# Designing a nanobody against a DUF2147 protein

The target is a DUF2147 domain-containing protein from Cytophagales, possibly just one domain of it. Its site combines strands and loops, with hydrophobic, polar and charged side chains.

Target sequence: MLLLICSLFTYSLSPPAPQDIVGTWVNSEQNAHIEIYRDGDTYAGKIVWLKEPTNDQGEPWRDRNNPDESLQGRTIMGMPVLTGLRYDDGEYVDGTLYSAKQGGYADCDAELKSPDELELSISYSWLFSTTRTWTRL

Starting nanobody: QVQLQESGGGLVQPGGSLRLSCAASGSLDDAIGVGWYRQVPGKERELVATINNKGIIVFADSARGRFTISRGNAKNTVYLQMNNLKPEDTAVYYCWSLEADLFPDETWGQGTQVTVSS

The predicted pose of the binder on its target:
Amino acid sequence: MLLLICSLFTYSLSPPAPQDIVGTWVNSEQNAHIEIYRDGDTYAGKIVWLKEPTNDQGEPWRDRNNPDESLQGRTIMGMPVLTGLRYDDGEYVDGTLYSAKQGGYADCDAELKSPDELELSISYSWLFSTTRTWTRL
Amino acid sequence: QVQLQESGGGLVQPGGSLRLSCAASGSLDDAIGVGWYRQVPGKERELVATINNKGIIVFADSARGRFTISRGNAKNTVYLQMNNLKPEDTAVYYCWSLEADLFPDETWGQGTQVTVSS
Repeated sequence: MLLLICSLFTYSLSPPAPQDIVGTWVNSEQNAHIEIYRDGDTYAGKIVWLKEPTNDQGEPWRDRNNPDESLQGRTIMGMPVLTGLRYDDGEYVDGTLYSAKQGGYADCDAELKSPDELELSISYSWLFSTTRTWTRL
Repeated sequence: QVQLQESGGGLVQPGGSLRLSCAASGSLDDAIGVGWYRQVPGKERELVATINNKGIIVFADSARGRFTISRGNAKNTVYLQMNNLKPEDTAVYYCWSLEADLFPDETWGQGTQVTVSS
């Protein structure tokens, strides 16, 4: 009796397939939607919706703080914010998260906790890190 | 956006003590790090002490064993107790927080002068 219960739990937690991360996700703060897509051998994510898409002048926000001057003119709407997530044995590893507010990058891993729940492990340094949960739209 | 206000700086003799206080305009519960940096004119700001969101405390080598960092009972205050002060500790001390919005964002206080001189 006890062994059958344990077996049912293990079988219900099948690892995701590589493409299962693909789709549109709502970030933890519910102020952006990110479309995750396959980008060659990795997965990337771009902003497809912003709660506040324009500044006080009615103009789209631009990536003005980017350390690459050639990217500073691009709009934040449609820009990539996740890059390089590599599928590895049920997880997505070695990715990068970009912050337009600060013009900075952080290391990022991701794990599907369920079909509709994506957990991001975001590391700014060995000392400062956080976990965020995105939900499928 | 949280604003940070330092107090407690001043002139002290070598071997003396000071307690720096940092008051935030709102809660620091969402900060992934809080702490203190210092700056000597013409040099980069350097770490003195930080507490992360898991309670891990890190000190610069120069501060370890002499300084203590703590958070106040109200969730908007950070303290730096500085003991056995040396002339090399003379600097402007800045309260610092690292907050997560969409992405992490640093917030700095205006600084408080600490001068250790005989």

Numbering is sequential along each chain, without an antibody scheme. All structures and binding changes here are computed predictions, not observations. The starting design, our first running best, has no reliably modelled pose.

## Tyrosine in place of Ile32

Is the variant with tyrosine in place of the binder's Ile32 worth pursuing for predicted binding?

Prediction: No, it binds worse, and is dropped. This CDR1 side chain becomes larger and aromatic, but neither design docks convincingly, so contacts cannot explain the loss.

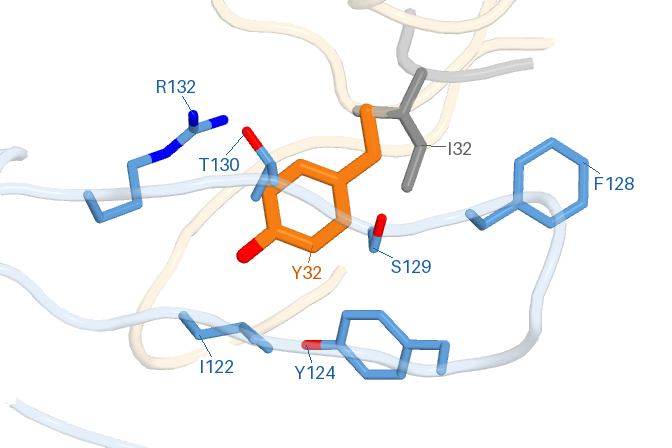
Tyrosine in place of Ile32 near target Tyr124, Phe128 and Thr130, with the old side chain gray, the new orange and target residues blue. Here and below, any dashes link polar atoms that lie close in one sampled model; only those that persist from model to model count as bonds in the text.

## Leucine in place of Asn53, isoleucine in place of Val58

With leucine in place of Asn53 and isoleucine in place of Val58, is the binder a weaker or stronger predicted partner?

Prediction: Weaker, it appears. Both mutations make CDR2 more hydrophobic, but the pose stays uncertain and neither can be blamed individually. Both are discarded.

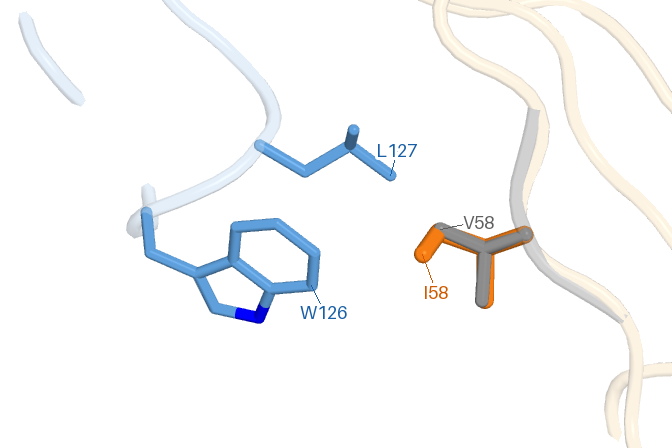
Isoleucine in place of Val58 near target Trp126 and Leu127, with the old binder laid onto the new pose.

## Methionine in place of Val58

True or false: methionine in place of Val58 weakens predicted binding.

Prediction: False; it barely shifts. A longer, flexible side chain in CDR2 still yields no dependable pose, and valine stays.

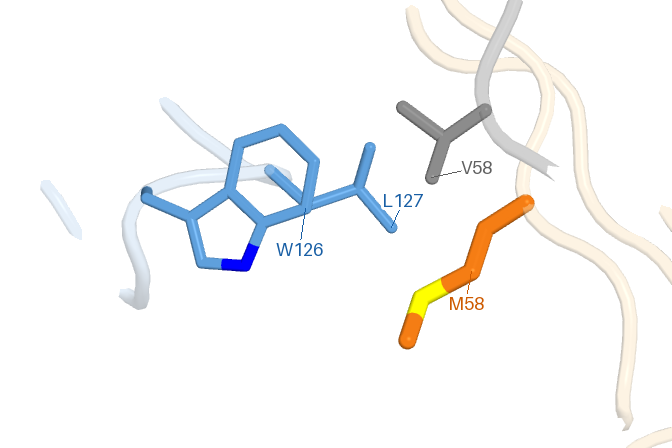
Methionine in place of Val58 near target Trp126 and Leu127.

## Arginine in place of Leu98

How does predicted affinity change with arginine in place of Leu98?

Prediction: It falls. A hydrophobic CDR3 residue becomes charged, but there is no trustworthy pose to show why that hurts. The starting design remains the running best.

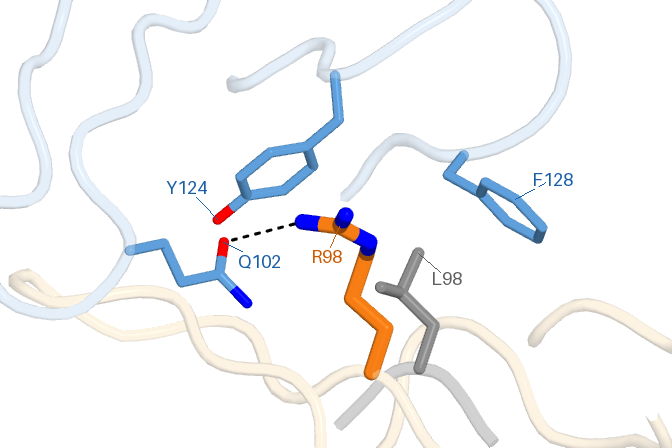
Arginine in place of Leu98 near target Gln102, Tyr124 and Phe128.

## Arginine in place of Glu99

Does arginine in place of Glu99 pay off in predicted binding?

Prediction: Yes, it binds better and becomes the running best. A credible pose emerges, with CDR3's Arg99 forming a salt bridge to target Glu29. The original glutamate would probably repel that acidic loop residue.

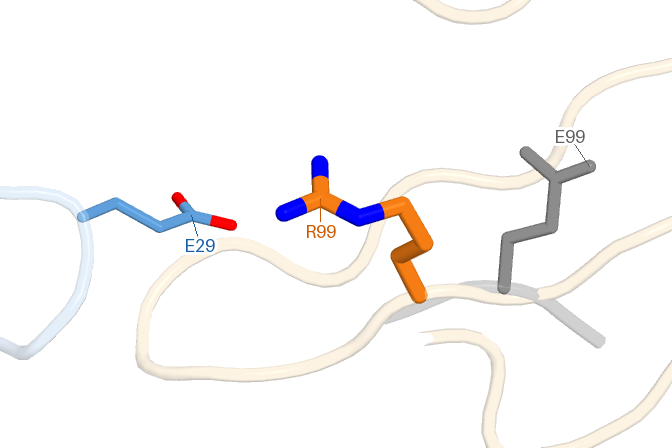
Arginine in place of Glu99 with target Glu29.

## Valine in place of Asp105

Does valine in place of Asp105 make a weaker or stronger predicted partner?

Prediction: Weaker, it appears. CDR3's Asp105 rests against target Lys101 and forms a salt bridge with it. Valine cannot pair with that charge, which may be why the pose becomes uncertain again. The variant is set aside.

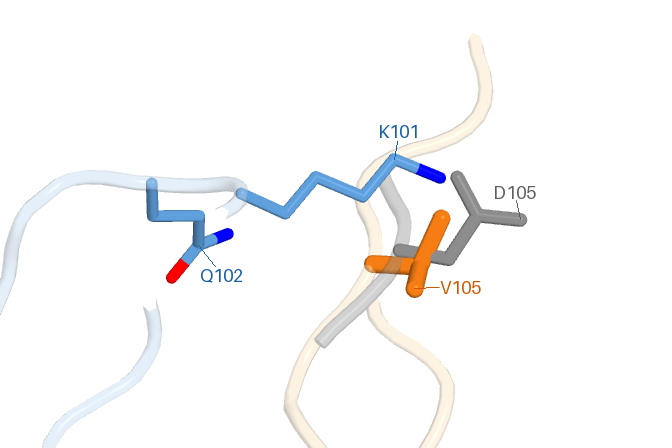
Valine in place of Asp105 near target Lys101 and Gln102, with the variant laid onto the earlier design's pose.

## Leucine in place of Pro104, valine in place of Asp105

True or false: leucine in place of Pro104, together with valine in place of Asp105, weakens predicted binding.

Prediction: False, it becomes much stronger, and both mutations enter the running best. Pro104 lies against target Ser99, Gln102 and Tyr124. Leucine keeps the latter two contacts and makes a backbone hydrogen bond to Ser99. Val105 only grazes target Lys101, giving up the salt bridge.

Nearby, the binder's Asp101 and Leu102 gain packing against target Asn27, although some other CDR3 contacts are lost. Since valine alone does worse, leucine makes the difference in this pairing, perhaps because removing proline frees the backbone to resettle.

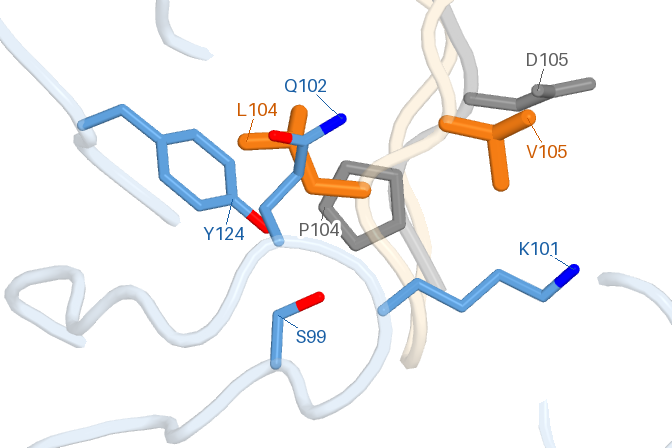
Leucine in place of Pro104 and valine in place of Asp105, with target Ser99, Lys101, Gln102 and Tyr124.

## Glutamate in place of Asp101, valine in place of Leu104

What happens to predicted affinity with glutamate in place of Asp101 and valine in place of Leu104?

Prediction: It falls sharply, and neither mutation is kept. CDR3's Asp101 hydrogen-bonds to target Asn27, Trp134 and the backbone of Ser28 and Glu29. The longer glutamate gains other bonds but loses those to Asn27 and Glu29. Val104 no longer reaches target Tyr124, and the binder's Leu102 leaves target Ile47. Either mutation could be disturbing a close fit.

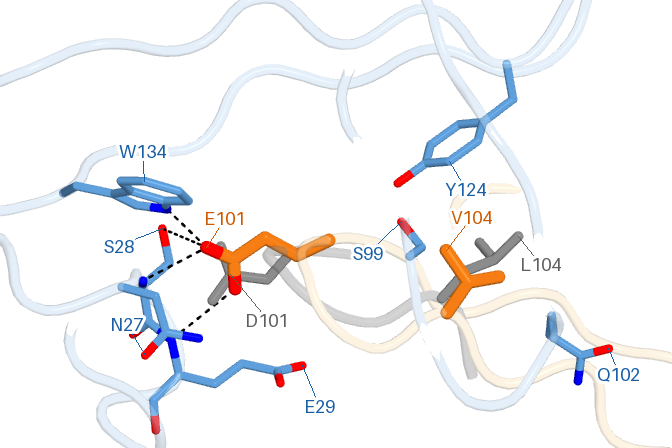
Glutamate in place of Asp101 and valine in place of Leu104, with target Asn27, Ser28, Glu29, Tyr124 and Trp134.

## Tyrosine in place of Lys54

Is tyrosine in place of Lys54 worth pursuing for predicted binding?

Prediction: No, it binds far worse, so lysine stays. In CDR2, lysine just brushes target Ser129, and tyrosine brushes Ser129 and Thr130. The binder's Leu102 loses contact with target Asn27, but these small changes hardly explain so large a drop.

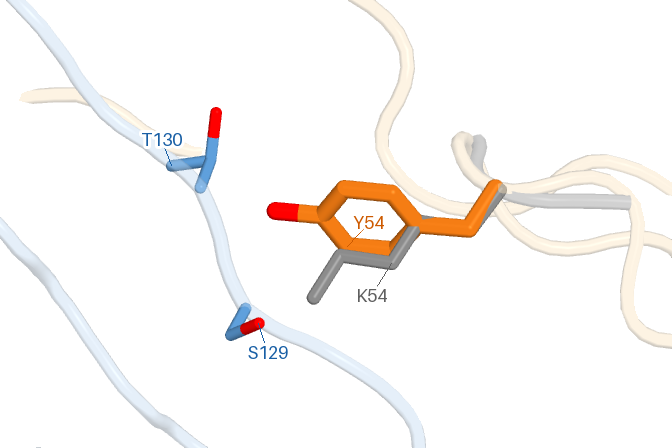
Tyrosine in place of Lys54 near target Ser129 and Thr130.

## Serine in place of Asp101

Is the variant with serine in place of Asp101 a weaker or stronger predicted partner?

Prediction: Much weaker, it appears, and it is dropped. Aspartate's hydrogen-bond network disappears, leaving serine in faint contact with target Glu29 and Tyr124. The binder's Leu102 also loses target Ile34. Although aspartate sits near Glu29's like charge, its bonds seem to outweigh that repulsion.

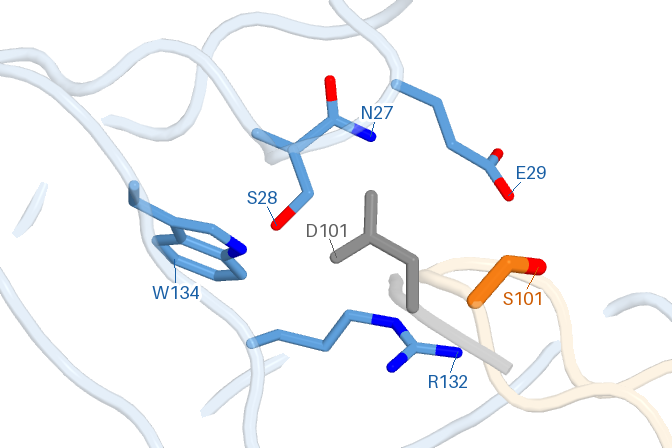
Serine in place of Asp101 near target Asn27, Ser28, Glu29, Arg132 and Trp134.

## Glutamine in place of Glu106

True or false: glutamine in place of Glu106 makes a weaker predicted binder.

Prediction: False, it becomes stronger and takes over as the running best. This CDR3 glutamate scarcely meets target Gln102, whereas glutamine packs against it and forms a hydrogen bond. A neutral amide can both donate and accept such bonds, which may suit this partner. The binder's Phe103 also gains contact with target Asn31 and Ala100, while Leu104 trades its backbone bond to target Ser99 for one to target Ala100.

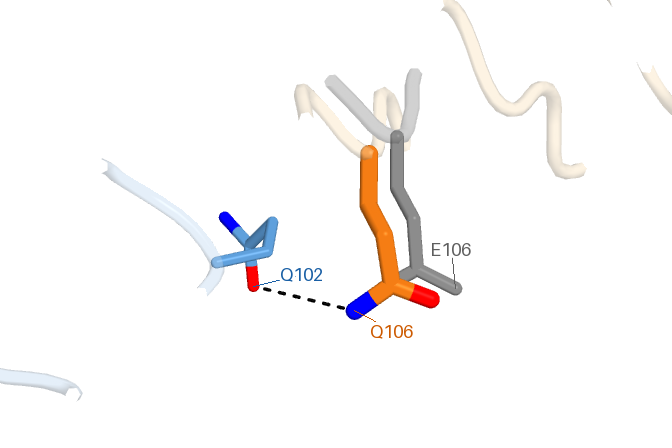
Glutamine in place of Glu106 with target Gln102.

## Arginine in place of Ala100, serine in place of Leu104

How does predicted affinity respond to arginine in place of the binder's Ala100 and serine in place of Leu104?

Prediction: It falls steeply, and both are discarded. In CDR3, arginine retains alanine's contacts with target Tyr124 and Arg132. Serine loses leucine's packing against Tyr124 and a backbone bond to target Gln102, while the binder's Asp101 loosens from the target's Asn27 loop. Lost hydrophobic contact is a plausible cause, though arginine may contribute.

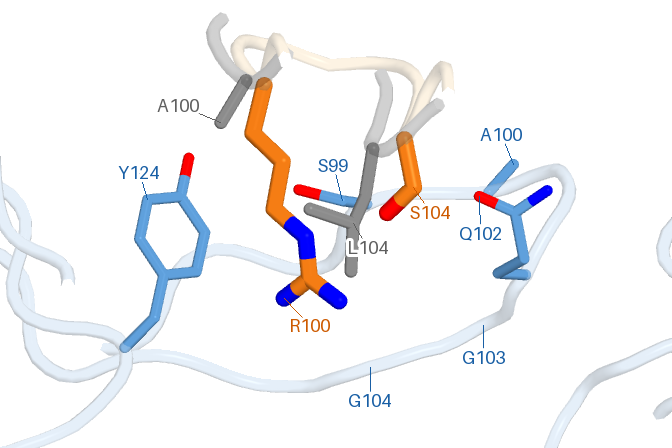
Arginine in place of Ala100 and serine in place of Leu104, near target Ala100, Gln102 and Tyr124.

## Serine in place of Asn53, arginine in place of Leu104

Are serine in place of Asn53 and arginine in place of Leu104 worth pursuing together for predicted binding?

Prediction: No, the variant binds far worse and is dropped. Asn53 hydrogen-bonds to the backbone of target Ser129, which the shorter serine only skims; neighboring Lys54 loses its own bond to Ser129. Arg104 still lies against target Tyr124 but gives up the backbone bonds to target Ala100 and Gln102. With both CDR2 and CDR3 disturbed, the cause is unresolved.

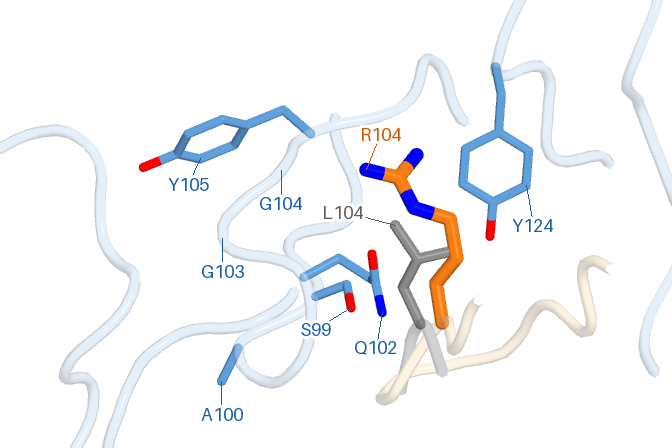
Arginine in place of Leu104 near target Ser99, Ala100, Gln102 and Tyr124.

## Tryptophan in place of Ile32, serine in place of Asn53

Do tryptophan in place of Ile32 and serine in place of Asn53 make a weaker or stronger predicted partner?

Prediction: Much weaker, it appears, so neither is kept. In the running best, Ile32 nestles against target Tyr124, Phe128 and Thr130, and Asn53 bonds to target Ser129. The variant has no reliable pose. Tryptophan may be too bulky, but serine's share is unknown.

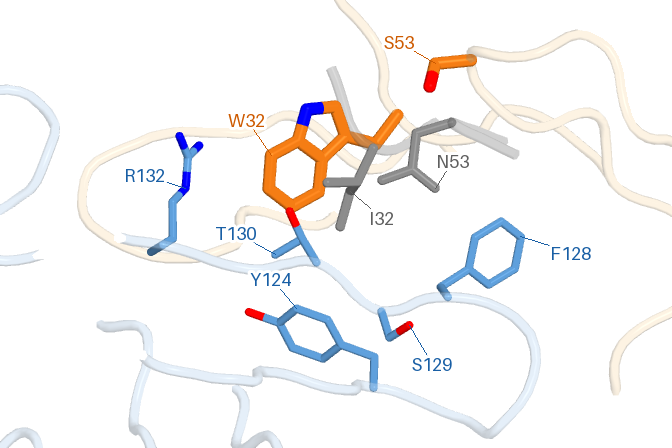
Tryptophan in place of Ile32 and serine in place of Asn53, near target Tyr124, Phe128, Ser129 and Thr130.

## Glutamate in place of Ile32

True or false: glutamate in place of Ile32 weakens predicted binding.

Prediction: True, it becomes far weaker, and isoleucine stays. Glutamate still contacts target Phe128 and Thr130 and gains a salt bridge to Arg132, but loses Tyr124. The bridge apparently cannot repay the cost of putting a charge beside aromatic rings. Given tyrosine's earlier result, a compact aliphatic side chain seems to fit best.

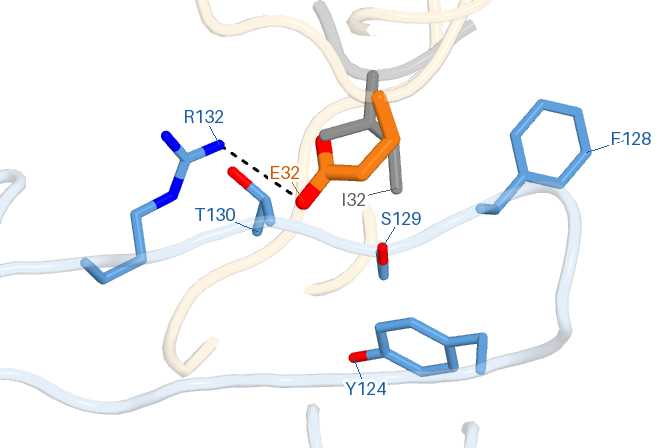
Glutamate in place of Ile32 with target Tyr124, Phe128, Thr130 and Arg132.

## Threonine in place of Leu98

Where does predicted affinity go with threonine in place of Leu98?

Prediction: It drops heavily, so leucine is retained. Leucine sits against target Phe128, while the shorter, more polar threonine makes no lasting contact. Arginine also does worse here, suggesting that this ring needs a hydrophobic partner with enough reach.

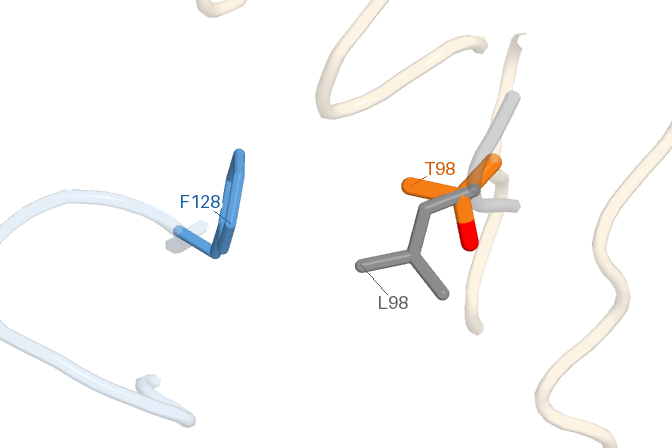
Threonine in place of Leu98 near target Phe128.

## Serine in place of Asp30, tyrosine in place of Asp101

Do serine in place of Asp30 and tyrosine in place of Asp101 pay off in predicted binding?

Prediction: No, the variant binds far worse and is discarded. CDR1's Asp30 makes a backbone hydrogen bond to target Arg132; serine holds no consistent contact. Tyr101 exchanges aspartate's network for a backbone bond to Arg132. The pose shifts, and Arg99's salt bridge to target Glu29 breaks. Losing Asp101 fits the earlier results, though the two mutations cannot be separated.

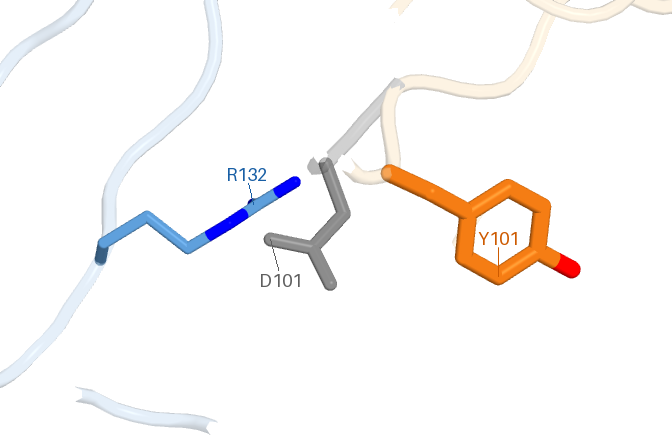
Tyrosine in place of Asp101 near target Arg132, with the old binder laid onto the new pose.

## What this target wants from a binder

The best design overall carries Arg99, Leu104, Val105 and Gln106, all in CDR3. It has a confidently modelled interface and is predicted to bind far better than the start.

Final nanobody: QVQLQESGGGLVQPGGSLRLSCAASGSLDDAIGVGWYRQVPGKERELVATINNKGIIVFADSARGRFTISRGNAKNTVYLQMNNLKPEDTAVYYCWSLRADLFLVQTWGQGTQVTVSS

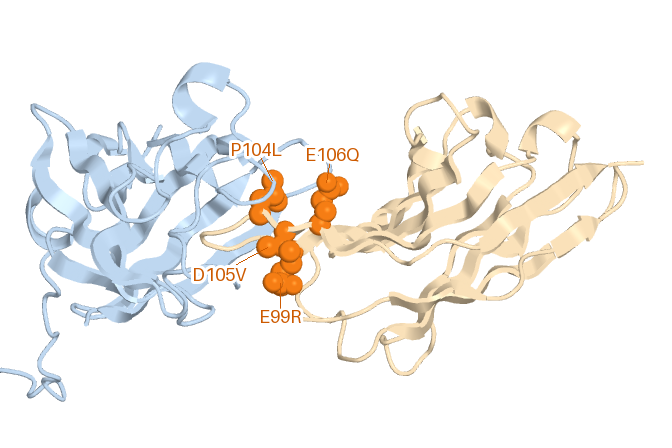
The final complex, with the target pale blue, the binder pale orange and side chains that differ from the start as orange spheres.

The predictions favor a CDR3 with precise polar contacts: arginine at 99 opposite target Glu29, aspartate at 101 bonding to target Asn27, Trp134 and the loop backbone, and glutamine at 106 beside target Gln102. Val105 is supported only in combination with Leu104.

They also favor aliphatic side chains against the target's aromatic rings, with Ile32, Leu98 and Leu104 covering target Tyr124 and Phe128. In CDR2, Asn53 and Lys54 hydrogen-bond to target Ser129, while Ile56 and Val58 meet target Trp126 and Leu127. The binder's Leu102 and Phe103, never varied, lie against a hydrophobic patch that includes target Ile34, Ile47, Leu50 and Val81.

The predictions argue against an acid at binder position 99, large rings at 32 or 54, charge at 32 or 98, a short polar residue at 98, and replacing Asp101 or Leu104, though several of those replacements come only in pairs.